The starting design is a 123-residue nanobody modelled against a DUF4352 domain-containing protein from Streptomyces. All structures, and the effects of every sequence change, are computed rather than measured.

Target: MRHTPAAATAVLLLAGLAACGTRADGGSTSASASPEPSISSSTPNTEPTETAPTVWAMGESWAFESTGQDNYQGDVAVLDYKQGIKSVVSASEESGTEGYEWAYIELKTCSITGTFIADWTPWSLAYTDGSRVDPSSTTYRDFPKPEYPGETTLTSGKCVRGKLVFAVPSDSRPDTVVYAPFGLDIPQEWTVPTTG

Starting nanobody: QVQLQESGGGLVQAGDSLRLSCAASGRSFRRYPVGWFRQAPGKEREFVAASGIVDYYADSVKGRFTISRNNAKNTVYLQMNSLKPEDTAVYYCVANRGSGGGNPEDPSSYDYWGQGTQVTVSS

Numbering is sequential along each chain, not by an antibody scheme. The nanobody surrounds target Phe182, a loop residue, with Pro33 of CDR1 and Asn96, Pro104, Ser109 and Tyr110 of CDR3. Its CDR2 residues Ile53 and Val54 rest on target Tyr72 and Phe116, while its Arg31 forms a salt bridge with target Glu151. Each mutant is built on the running best, initially this design, and its replacements are kept only if the prediction improves.

## Mutant 1: G101L

Following G101L, the complex shows impaired predicted binding. Gly101 in CDR3 only grazes target Ala180, Pro181 and Leu184, yet with leucine the nanobody cannot be placed reliably. The loop may need glycine's small size or backbone freedom.

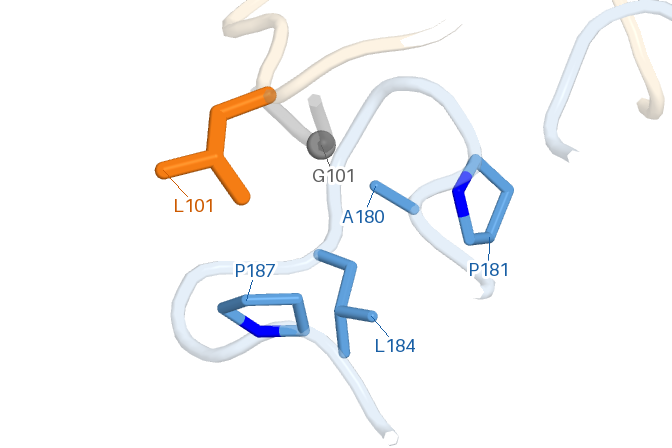
G101L beside target Ala180, Pro181 and Leu184, with the old side chain gray, the new one orange and target residues blue. Each close-up shows one of several predicted models, with close polar atoms joined by dashes; a bond that most other predictions lack is treated as absent in the text.

## Mutant 2: P104M/D106E

Following P104M/D106E in CDR3, modelled binding is reduced, and the docking becomes uncertain. Binder Pro104 lies against target Phe182 and Gly183, whereas Asp106 has no stable partner. Losing the proline is the likelier cause, though the replacements are not separated.

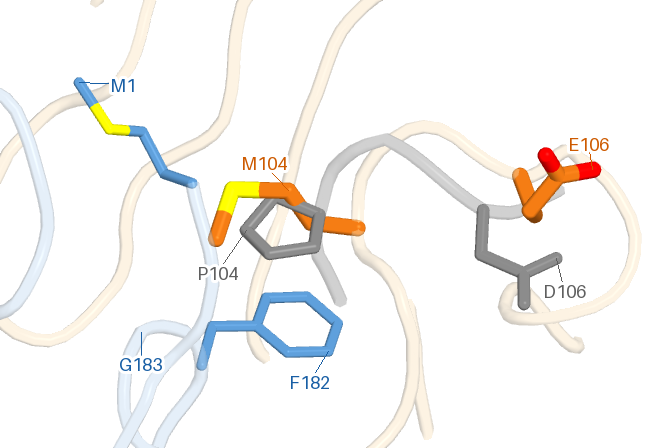
P104M/D106E with target Phe182 and Gly183.

## Mutant 3: S99T

After S99T, the binder is expected to roughly match the running best in affinity. Ser99 in CDR3 brushes target Ser124, Arg132 and Asp134; threonine, in a shifted pose, brushes only Arg132. The added methyl group appears to offer little.

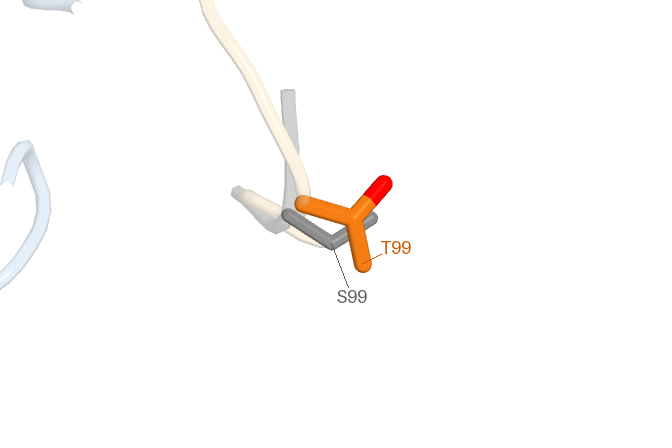
S99T, with the old binder laid onto the new pose and no target residue near enough to draw.

## Mutant 4: Y110D

With Y110D, predicted affinity falls. Tyr110 in CDR3 leans on target Phe182, and the mutant has no dependable pose. A short, charged aspartate is probably a poor substitute for an aromatic ring beside phenylalanine.

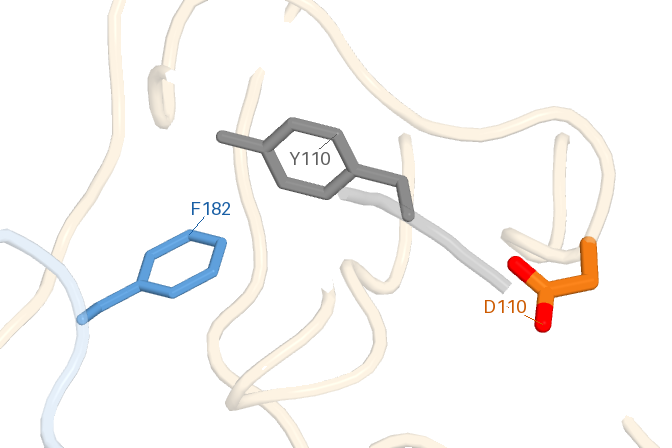
Y110D laid onto the earlier pose, beside target Phe182.

## Mutant 5: D55L/S108A

Following D55L/S108A, the complex shows greatly improved predicted binding. Asp55 in CDR2 skims target Gln69 and Asp70, whereas leucine settles against target Ile117. Binder position 108, in CDR3, makes no lasting contact before or after.

The pose shifts: binder Ile53 gains target Phe64 and Pro181, and binder Arg31 hydrogen-bonds to the backbone of target Pro135. Target Glu151 loses its polar links to binder Arg31 and Asn71. Exchanging an acid near another acid for a hydrophobic contact plausibly helps, but neither replacement is tested alone. Both are carried forward.

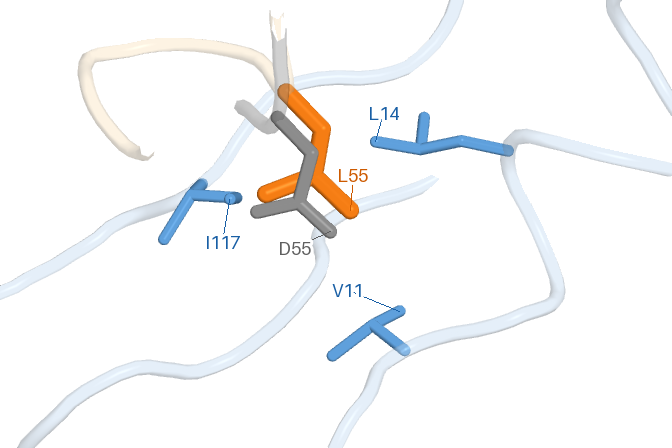
D55L with target Val11, Leu14 and Ile117, the old binder laid onto the new pose.

## Mutant 6: I53L/N96A

Following I53L/N96A, computed binding is essentially unaltered. Leucine keeps isoleucine's contacts, including target Phe64, Tyr72 and Phe116, and its backbone hydrogen bonds to target Ile117 and Phe182. Binder Ala96 scarcely reaches Phe182, against which asparagine rests. The pair is tolerated but not kept.

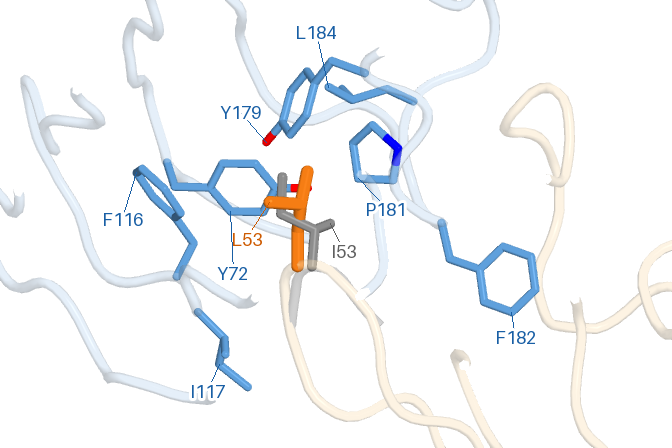
I53L among target Tyr72, Phe116, Ile117, Pro181 and Leu184.

## Mutant 7: R31K/G52P

After R31K/G52P, the binder shows a large predicted loss in affinity and no reliable placement. In the running best, Arg31 forms a salt bridge with target Asp134 and bonds to the Pro135 backbone, while Gly52 in CDR2 grazes target Ile117 and Phe182. Lysine may not reproduce arginine's hydrogen bonding, or proline may distort the backbone beside binder Ile53.

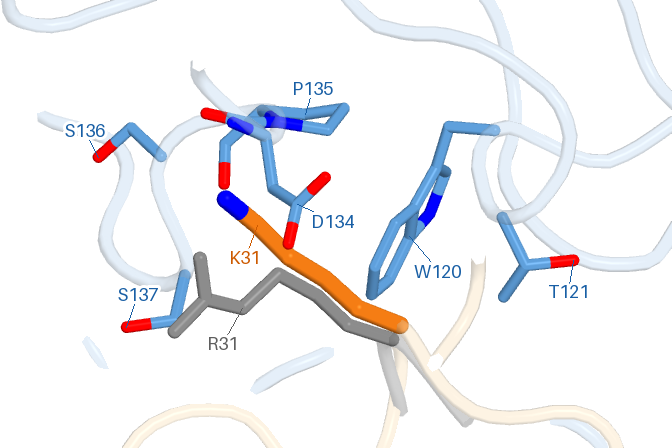
R31K laid onto the earlier pose, near target Trp120, Asp134 and Pro135.

## Mutant 8: G102S/Y110P

With G102S/Y110P, modelled affinity falls. Serine in CDR3 loses glycine's backbone hydrogen bond to target Gly183. Proline gives up tyrosine's contact with target Phe182, and binder Ser109 also leaves that ring. Either replacement could be responsible.

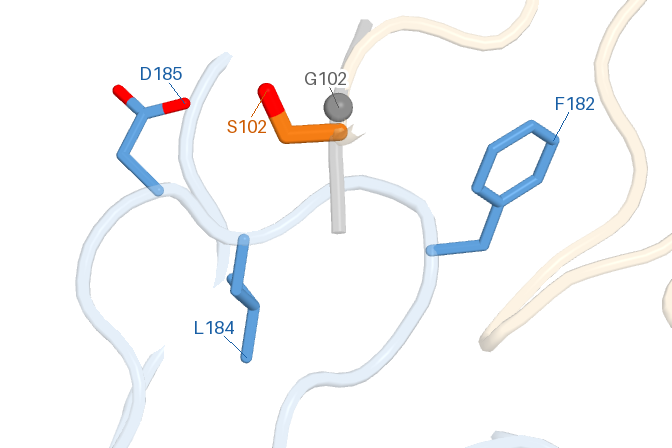
G102S near target Phe182, Leu184 and Asp185.

## Mutant 9: N96Y/P104E

Following N96Y/P104E, the complex is predicted to show impaired binding. Both new side chains still meet target Phe182, but target Gly183 loses its contact with binder position 104 and its backbone bond to binder Gly102. Added bulk or charge may unsettle CDR3 around this nonpolar loop.

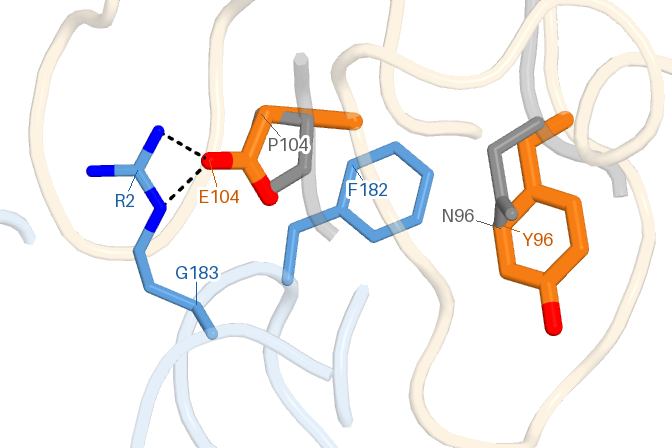
N96Y/P104E with target Phe182 and Gly183.

## Mutant 10: S99N

Following S99N, predicted binding is enhanced. Serine hydrogen-bonds to target Asp134 and, through its backbone, to target Thr121. Asparagine keeps the Asp134 bond and exchanges the other for contact with target Pro122. Binder Gly100 gains a backbone bond to target Ala180, although binder Arg30 leaves target Trp120. The longer polar side chain may seat CDR3 better, and Asn99 is carried forward.

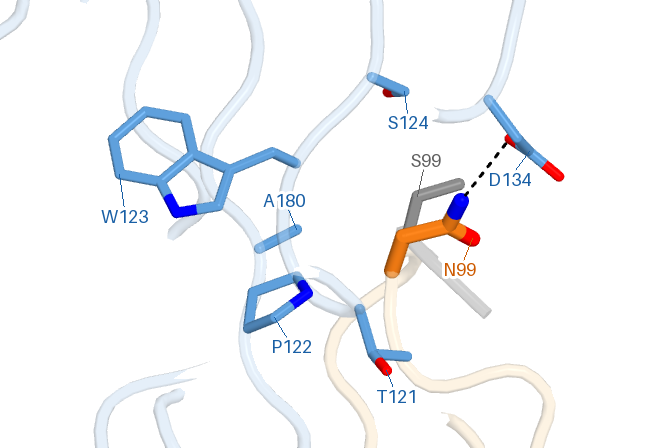
S99N among target Thr121, Pro122, Asp134 and Ala180.

## Mutant 11: N96I/N99S

After N96I/N99S, the binder is expected to lose affinity relative to the running best. Isoleucine maintains contact with target Phe182. The restored serine bonds to target Ser124 instead of Asp134, and binder Gly100 and Gly101 lose their backbone bonds to target Ala180. This fits a role for asparagine at 99, though isoleucine may contribute.

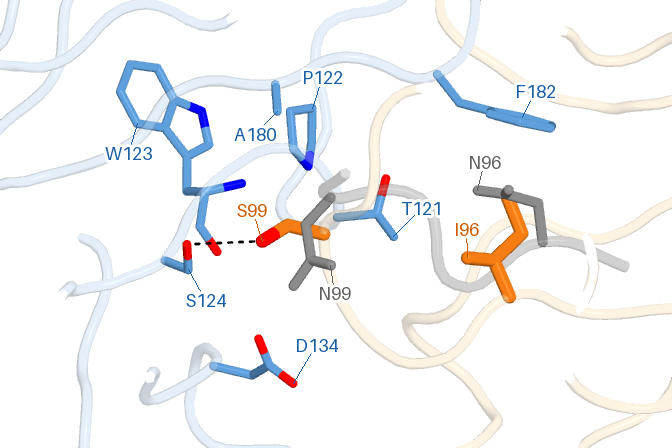
N96I/N99S with target Ser124, Asp134, Ala180 and Phe182.

## Mutant 12: P33Q/N96V

With P33Q/N96V, predicted affinity rises sharply. Both positions touch target Phe182 before and after, and the new contacts appear elsewhere. Binder Arg30 forms a salt bridge with target Asp119 and regains Trp120, while binder Arg31 lies against target Asp134. The pair may let CDR1 settle more closely, but the credit cannot be divided. Both replacements join the running best.

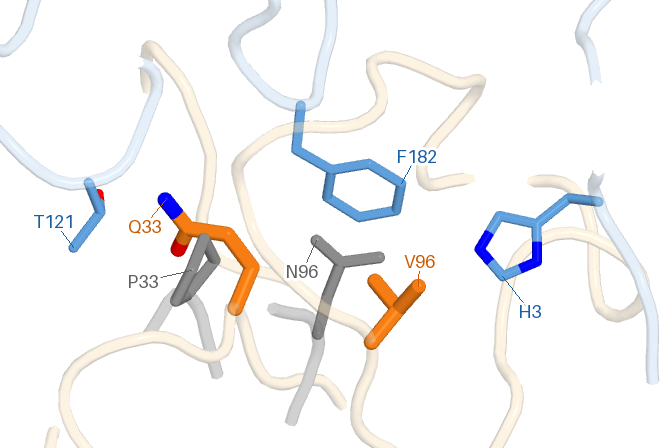
P33Q/N96V near target Thr121 and Phe182.

## Mutant 13: Q33N/G98F

Following Q33N/G98F, the modelled complex shows severely impaired binding. Asparagine retains contact with target Phe182. Gly98 in CDR3 skirts target Thr121, Pro122 and Ala180 to Phe182, whereas phenylalanine only grazes target Ser124, Arg132 and Asp134. Backbone bonds from CDR3 to target Ala180 and Leu184 disappear, suggesting that the large ring displaces the loop, although shortening glutamine may also matter.

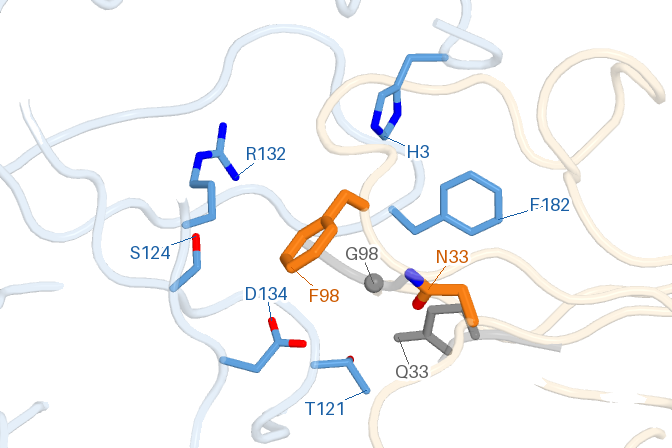
Q33N/G98F with target Ser124, Arg132, Asp134 and Phe182, the old binder laid onto the new pose.

## Mutant 14: Y110V

Following Y110V, computed binding is greatly reduced. Target Phe182 loses contact with both this position and binder Ser109. Valine is hydrophobic, but apparently too short to stand in for tyrosine.

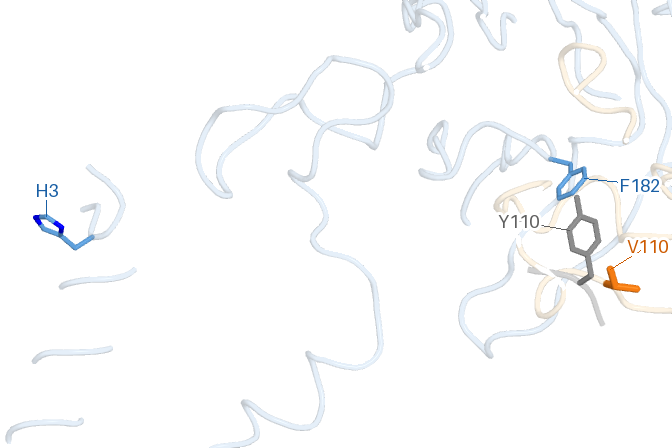
Y110V with target His3 and Phe182.

## Mutant 15: Y110R

After Y110R, the binder shows a large loss in predicted affinity. Arginine does reach target Phe182, but binder Arg31 loses its salt bridge to target Asp134. Reach alone therefore seems insufficient, and the aromatic ring probably matters.

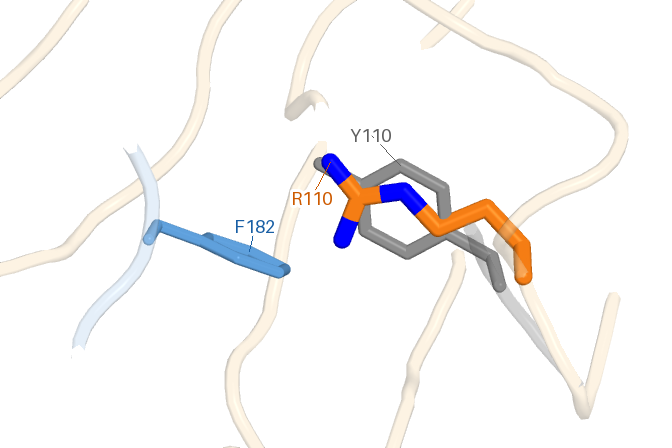
Y110R beside target Phe182, the old binder laid onto the new pose.

## Mutant 16: V96I/P104N

With V96I/P104N, expected affinity falls steeply. Both positions still touch target Phe182, but asparagine lacks proline's contact with target Gly183. Binder Gly102 loses its backbone bond to target Leu184, and binder Ile53 leaves target Pro181. A less rigid CDR3, crowding by isoleucine, or both could explain this.

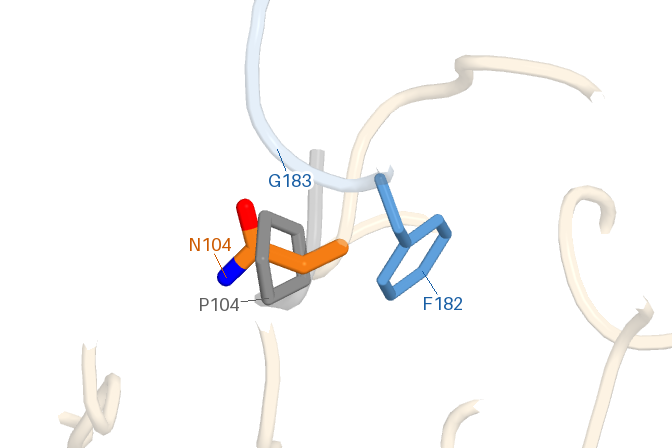
P104N beside target Phe182 and Gly183.

## Mutant 17: P104R

Following P104R, the complex shows impaired predicted binding. Arginine preserves the contacts with target Phe182 and Gly183, so these do not explain the result. Farther away, binder Ile53 loses target Phe64, Phe116 and Pro181, suggesting that proline helps maintain the wider fit.

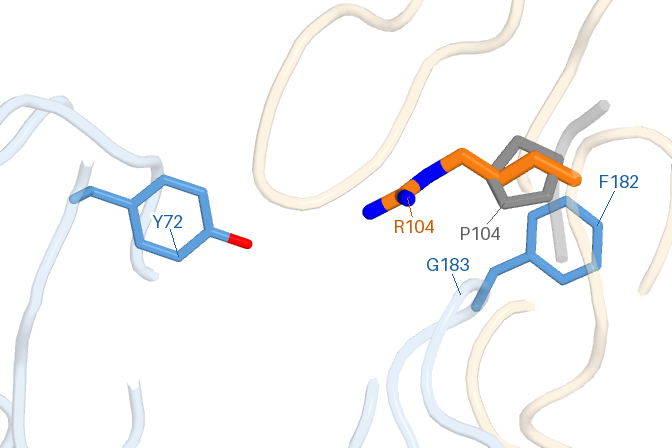
P104R with target Tyr72, Phe182 and Gly183.

## The final design

The overall best is mutant 12, which carries P33Q/D55L/N96V/S99N/S108A and is predicted to bind far better than the start, with a confidently modelled interface.

Final nanobody: QVQLQESGGGLVQAGDSLRLSCAASGRSFRRYQVGWFRQAPGKEREFVAASGIVLYYADSVKGRFTISRNNAKNTVYLQMNSLKPEDTAVYYCVAVRGNGGGNPEDPASYDYWGQGTQVTVSS

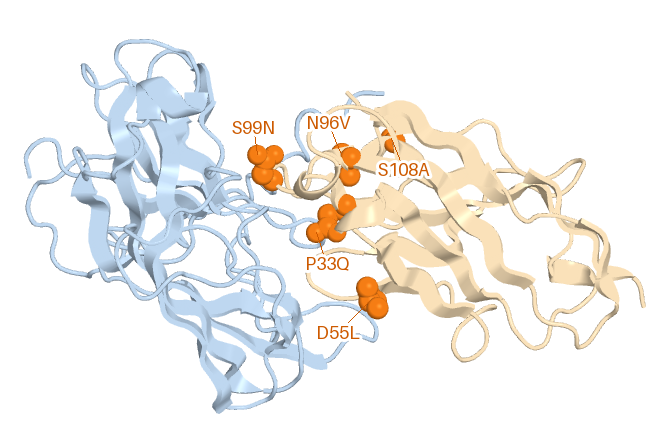
The final complex, with the target pale blue, the binder pale orange and side chains that differ from the start as orange spheres.

## What the target wants

The predictions favor enclosing target Phe182 with binder Gln33, Val96, Pro104, Ser109 and Tyr110. The evidence is clearest for aromatic tyrosine at 110 and rigid proline at 104; Gln33 and Val96 are supported only as a pair. Aliphatic side chains at binder positions 53 and 54 cover target Tyr72 and Phe116. Leucine at 55, together with alanine at 108, is also favored, though neither is a steady contact in the final complex.

The target's acids call for charged and polar partners: binder Arg30 for Asp119, and binder Arg31, Arg97 and Asn99 for Asp134. Binder glycines 100 to 102 supply backbone hydrogen bonds to the loop bearing Phe182.

The predictions argue against replacing binder Tyr110 or Pro104, or putting a bulky residue at 101. Paired replacements also counsel caution over changing Arg31, enlarging the glycines at 52, 98 and 102, or placing isoleucine or tyrosine at 96.